# A helical minibinder on a secretion system sorting domain

The binder covers a patch of β-strands and neighboring loops on a secretion system C-terminal sorting domain-containing protein from the Bacteroidota/Chlorobiota group. The strands present isoleucine, valine, histidine and threonine side chains, while the loops add a tyrosine, a glycine and several charges.

Target sequence: MILTAATEIKKNIKPGFCLEQNDPNPFKKRTIIKINLPHRTRMTVIITNTYGKVIDKMIENTKDAGTYELEFIAEELPFGTYFCHVVADSFCESKEMELTK

Starting binder, 80 residues: SFRKELEEAAKKILELFEEHRLSEAREVIMEAVKSFSEKEKEEFFNAFKEALEEEAKRDPDKKELSEFHIDMLKNVIFAQ

All structures and binding outcomes here are computed, and none has been tested by experiment.

The binder's fourth helix lies across the strands, reaching from target G52 to target D89. The start of its second helix sits beside target H85, C92 and E93. Each mutant is compared with the baseline, the best design up to that point. Residues belong to the binder unless marked as the target's.

## 1. E64F/L65F

In helix 4, E64 rests against target V54 and L65 against target G52. Carrying both swaps, the binder forms a weaker predicted interaction than the baseline, which stays unchanged.

F64 still meets target V54, and F65 spreads over target I46, T48, G52 and H85. The rings may be too bulky despite the wider contact, or the lost charge may matter.

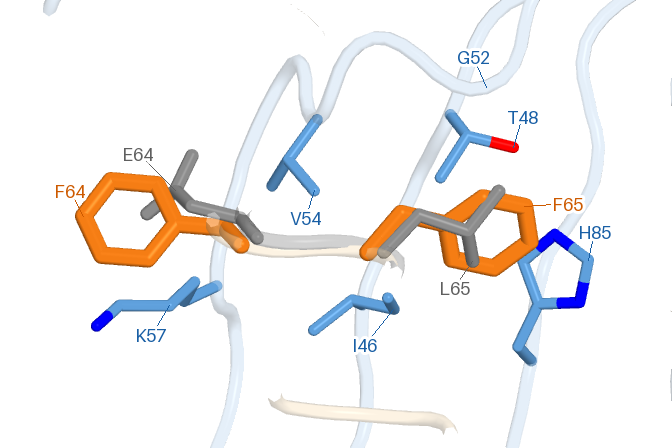
L65F and E64F near target I46, T48, G52, V54 and H85, with old side chains in gray, new ones in orange and target residues in blue. The close-ups each come from a single predicted structure, whose polar contacts are dashed; the text follows the consensus of the predictions, so the two can differ.

## 2. D61T/N75K

Loop residue D61 grazes target G52 and K53, while N75 in helix 4 hydrogen-bonds to the backbone of target D89. Following these swaps, the target is expected to be bound about as well as before, and neither is kept.

T61 remains marginal. K75 loses the hydrogen bond but lies along target V87 and D89, which may compensate.

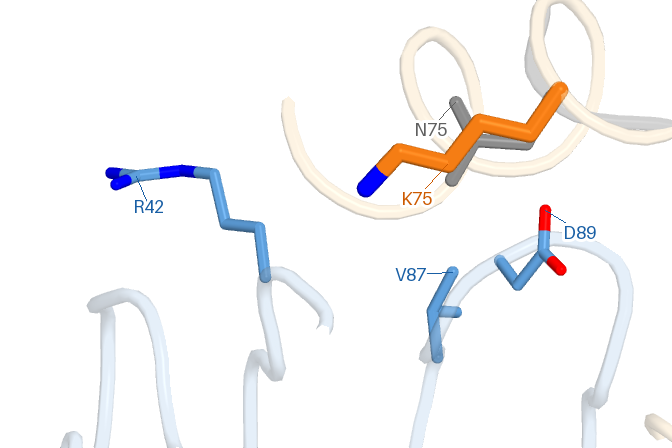
N75K beside target R42, V87 and D89.

## 3. M30R/K62L

M30 in helix 2 has no lasting target contact, and loop residue K62 only brushes target Y51 and G52. The modeled effect is a probable improvement, and this mutant becomes the baseline.

L62 settles against those same target residues, while R30 makes no steady contact. A nonpolar side chain meeting the tyrosine is the likelier explanation, although neither swap is tested alone.

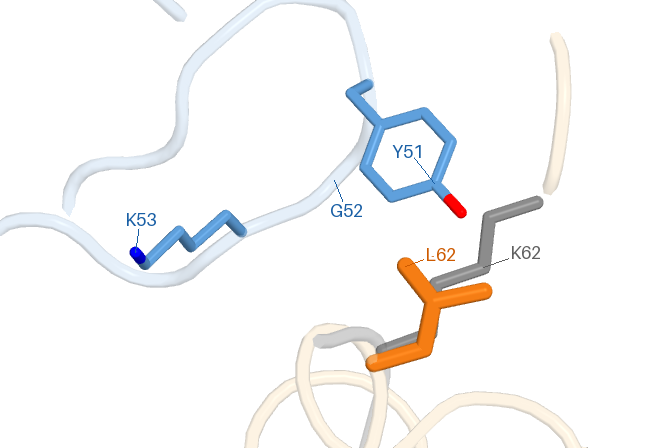
K62L beside target Y51, G52 and K53.

## 4. L22A/D61G

L22 in helix 2 contacts target H85, C92 and E93, and D61 now leans on target K53. Once both are shortened, the predicted interaction is severely undermined, so the baseline stands.

A22 no longer reaches target H85, and G61 hardly meets the target loop. Lost packing and a more flexible backbone may outweigh a new hydrogen bond from S23 to target E93.

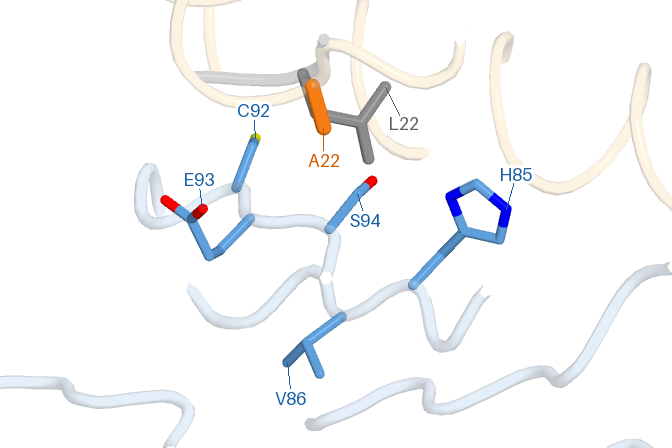
L22A with target H85, C92 and E93.

## 5. L65T

L65 sits against target G52. The computed verdict on its threonine mutant is an improved binder, which becomes the baseline.

T65 keeps that contact and hydrogen-bonds to the glycine's backbone. Elsewhere, H20 meets target T50 and D61 forms a salt bridge with target K53. A small hydroxyl-bearing side chain plausibly suits the exposed backbone, though its advantage may depend on the surrounding interface.

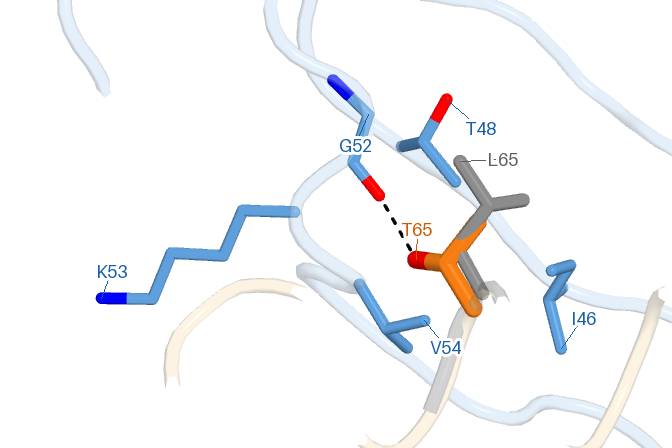
L65T near target T48, G52, K53 and V54.

## 6. L22H

L22 lies over target H85, C92 and E93. Carrying histidine there, the binder is predicted to interact more weakly than the baseline, and leucine stays.

H22 hydrogen-bonds to target H85 and S94 but loses contact with target C92 and E93. Polar bonds appear to be a poor exchange for leucine's nonpolar fit.

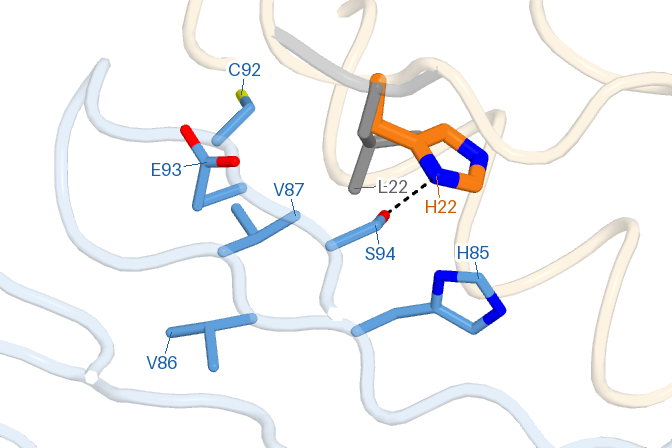
L22H among target H85, C92, E93 and S94.

## 7. L22Q/D59A

Glutamine replaces the same leucine, and alanine replaces loop residue D59, which hydrogen-bonds to target Y51. Following these swaps, the target is expected to be bound far worse, and both are dropped.

Q22 retains leucine's neighbors and hydrogen-bonds to target H85, while S23 bonds to target E93. However, A59 and L62 both lose target Y51, and D61 loses its salt bridge. A loosened loop could explain the decline, as could the cost of burying a polar amide.

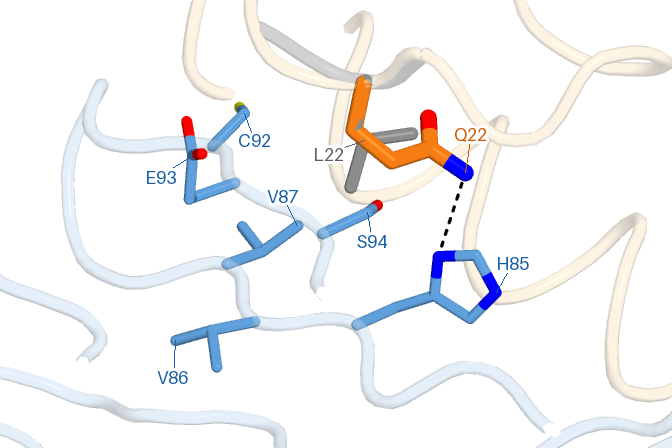
L22Q with target H85, C92, E93 and S94.

## 8. F68Y/M72K

In helix 4, F68 covers target T44, I46, H85, V86 and V87, and M72 touches target V87 and C92. The predicted effect is a probable impairment, and a large one. The baseline holds.

The mutant cannot be placed reliably on the target, so its contacts are unknown. Both swaps bring polar groups to a largely nonpolar patch, where shedding their water would presumably be costly.

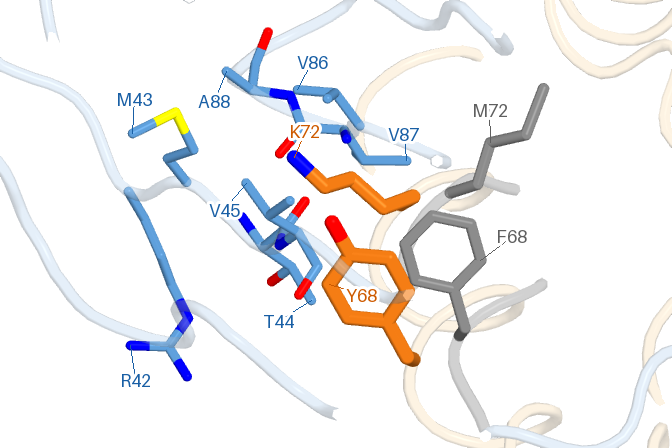
F68Y/M72K laid onto the earlier design's pose, near target R42, T44, V86 and V87.

## 9. S23L/L62M

S23 in helix 2 now only skims target C92 and E93, while L62 rests on target Y51 and G52. Once these swaps are made, the modeled interaction is undermined, and neither carries forward.

L23 stays peripheral. M62 keeps target G52 but loses target Y51, as does D59. Leucine's branched shape may hold this loop against the tyrosine better than flexible methionine, though S23L could share the blame.

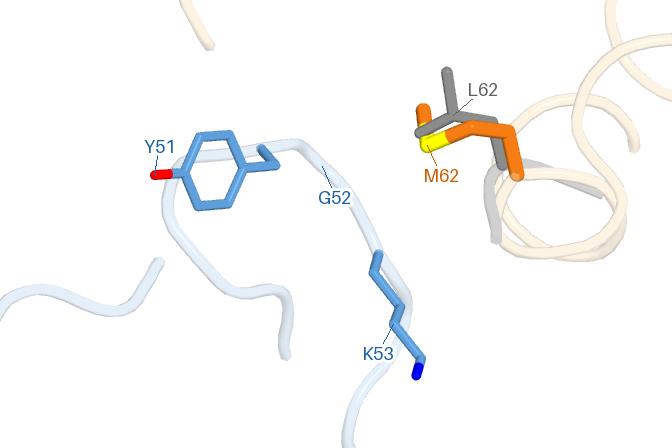
L62M beside target Y51, G52 and K53.

## 10. L62Y/F68Y

Tyrosines replace L62, next to target Y51 and G52, and F68, over the target's strands. The computed verdict is a greatly impaired binder, leaving the baseline in place.

No dependable binding arrangement emerges. Both mutants containing F68Y share this result, suggesting that the added hydroxyl is poorly tolerated, but neither isolates it.

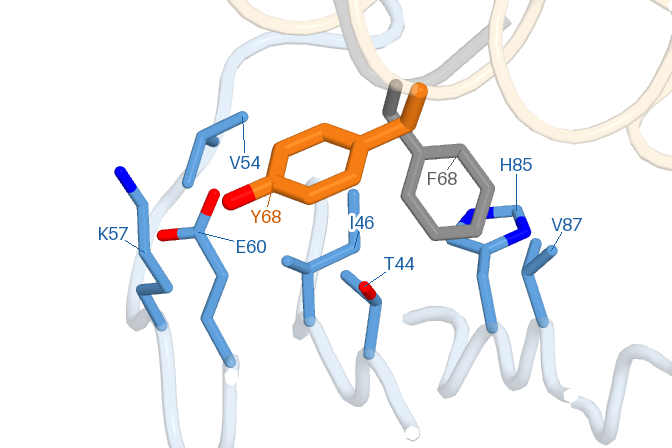
F68Y with target T44, I46, H85 and V87.

## 11. T65N

T65 touches target G52 and hydrogen-bonds to its backbone. Carrying asparagine instead, the binder forms a far weaker predicted interaction, so threonine remains.

The binder adopts a different pose, with N65 merely grazing target K53. Hydrogen-bonding ability alone seems insufficient here, and the planar amide may fit the target loop poorly.

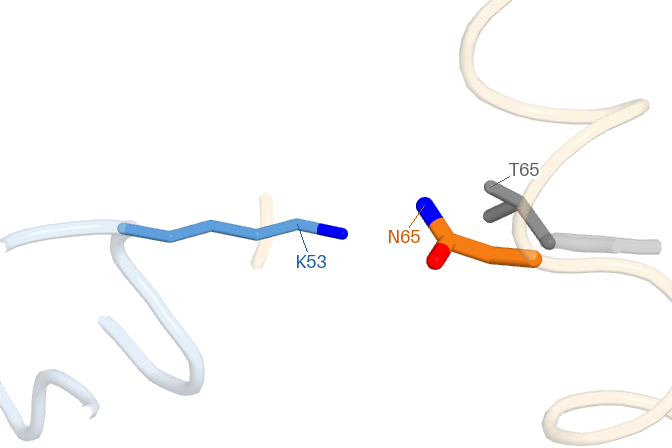
T65N near target K53, with the old binder laid onto the new pose.

## 12. D71E/M72V

In helix 4, D71 scarcely reaches target T44, and M72 lies against target V87 and C92. Following these swaps, the target is expected to be bound better, and both enter the baseline.

E71 forms a salt bridge with target R42, hydrogen-bonds to target T44 and touches target V87. V72 preserves methionine's contacts. Glutamate's extra methylene probably supplies the reach that aspartate lacks, although the compact valine may also contribute.

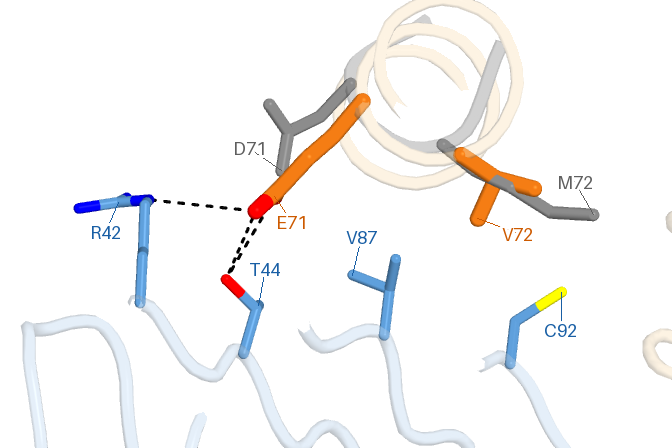
M72V and D71E with target R42, T44, V87 and C92.

## 13. F68N

F68 spans the strands bearing target I46 and V87. For asparagine in its place, the prediction is a probable severe impairment, and the swap is discarded.

The binder shifts to another pose, where N68 only brushes target E76. This single swap suggests that the broad nonpolar ring anchors helix 4 in a way a small amide cannot.

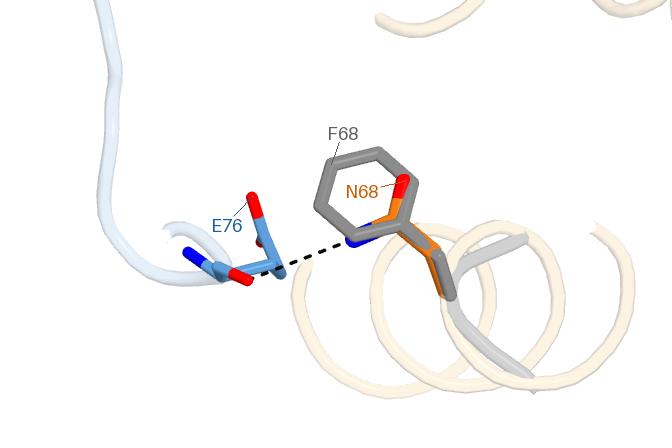
F68N near target E76, with the old binder laid onto the new pose.

## 14. R26G/T65L

R26 in helix 2 contacts target C92, and T65 bonds to the backbone of target G52. Once both are swapped, the predicted interaction is roughly preserved, and the baseline is retained.

L65 still touches target G52, but the hydrogen bond disappears, along with the D61 salt bridge and the contact between H20 and target T50. Meanwhile, R30 bonds to the backbone of target S90 and N75 meets target V87. These gains may offset the losses, or threonine may matter less in this background.

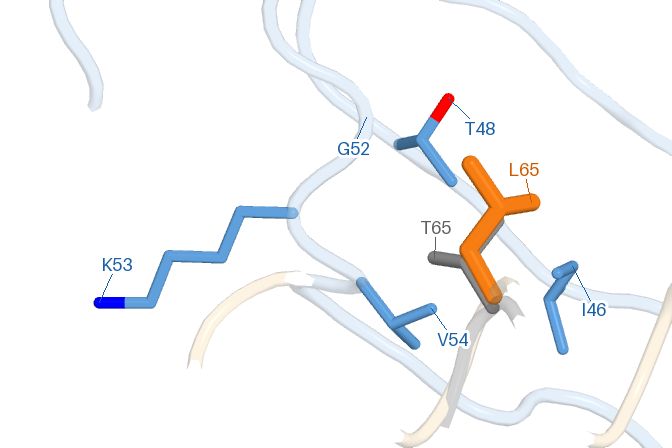
T65L near target T48, G52, K53 and V54.

## 15. S23E

S23 has only glancing contact with target C92 and E93. The computed verdict on glutamate here is an equivalent binder, and the swap is not adopted.

E23 sits near the like charge of target E93 without an evident penalty. Water may screen the repulsion at this edge of the interface.

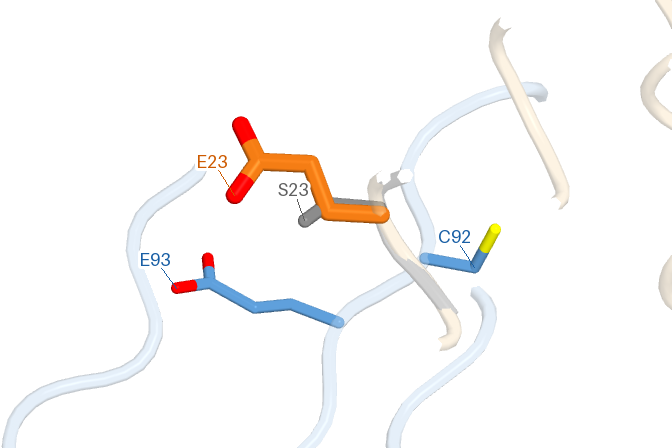
S23E beside target C92 and E93.

## 16. S23E/E42Q

The same swap near target E93 is joined by one at E42, a helix 3 residue without steady target contact. Carrying both, the binder approximately matches the baseline in predicted binding and does not replace it.

E23 again approaches target E93, and Q42 stays off the interface. Neither change of charge appears to matter much.

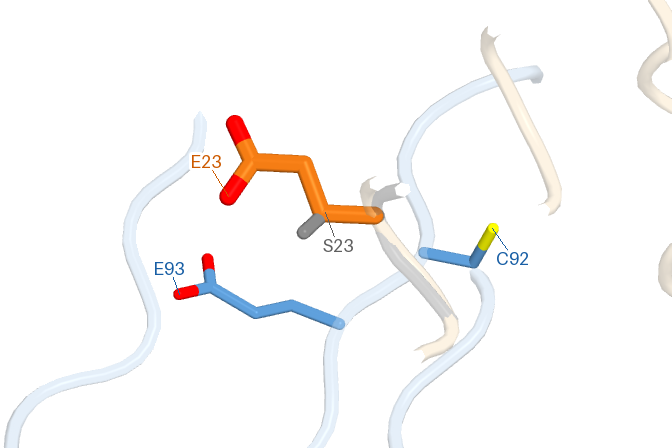
S23E with target C92 and E93.

## 17. R26G/E40Q

R26 leans on target C92, whereas E40 in helix 3 has no persistent partner on the target. The modeled result is probably a wash, so the baseline is unchanged.

G26 gives up most of that contact, and Q40 remains uninvolved. R30 again bonds to the backbone of target S90, and N75 meets target V87. Their recurrence with R26G suggests that nearby side chains can make up for the missing arginine.

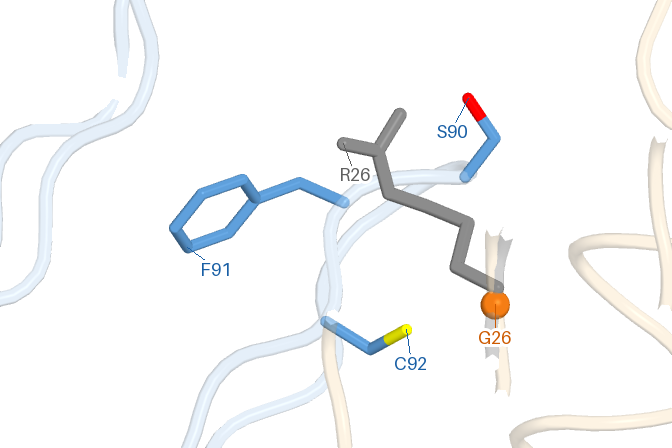
R26G near target S90, F91 and C92.

## 18. L62E/E67M

L62 rests against target Y51 and G52, and E67 in helix 4 grazes target K57. The predicted effect of these swaps is a probable large impairment, and both are rejected.

E62 hardly meets target Y51, and M67 makes no steady contact. D59 also loses target Y51, and the salt bridge from D61 to target K53 breaks. Another carboxylate may disrupt this already acidic loop, though a contribution from E67M cannot be excluded.

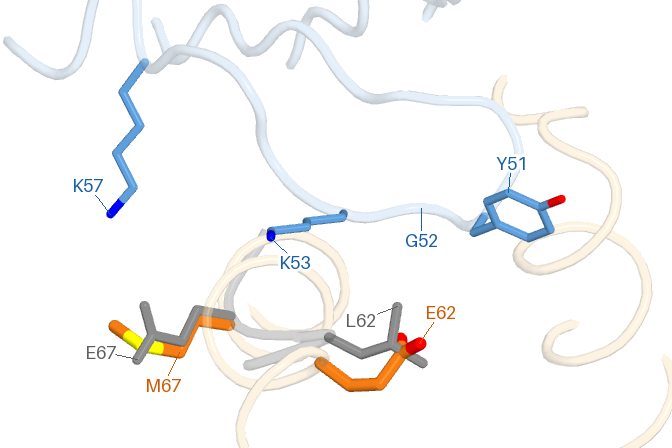
L62E/E67M with target Y51, G52, K53 and K57.

## The resulting design and what the target favors

The best design carries M30R/K62L/L65T/D71E/M72V. It is predicted to bind far better than the starting binder, and its interface is modeled with confidence.

Final sequence: SFRKELEEAAKKILELFEEHRLSEAREVIREAVKSFSEKEKEEFFNAFKEALEEEAKRDPDLKETSEFHIEVLKNVIFAQ

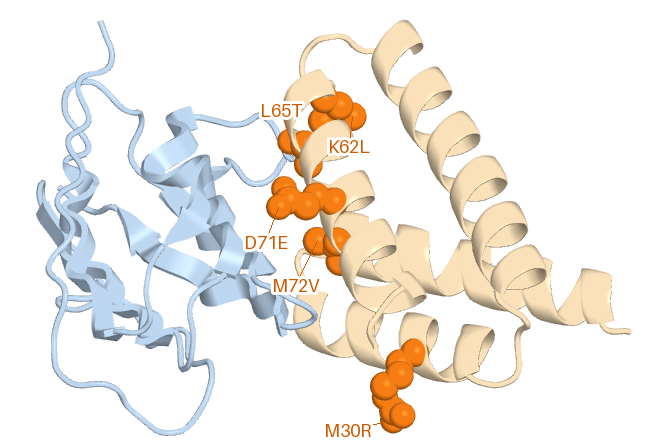
The whole final complex, with the target in pale blue, the binder in pale orange and side chains that differ from the start as orange spheres.

The predictions favor a nonpolar center on the target's strands: phenylalanine at binder position 68 over target I46, H85 and V87, leucine at 22 against target H85 and C92, and valine or methionine at 72. Beside target Y51, they favor leucine at 62.

Around that center, they favor polar groups of suitable length and shape. E71 reaches target R42 and T44, D59 bonds to target Y51, and D61 and E64 pair with target K53 and K57, respectively. Threonine at 65 suits the backbone of target G52, although leucine does about as well in one later combination. Positions 23, 26, 40 and 42 appear more forgiving.

The predictions disfavor small or polar replacements at 22 and 68, and asparagine at 65. On the less certain evidence of paired swaps, they also discourage charge at 62 or 72, phenylalanines at 64 and 65, and stripping the side chains from D59 or D61.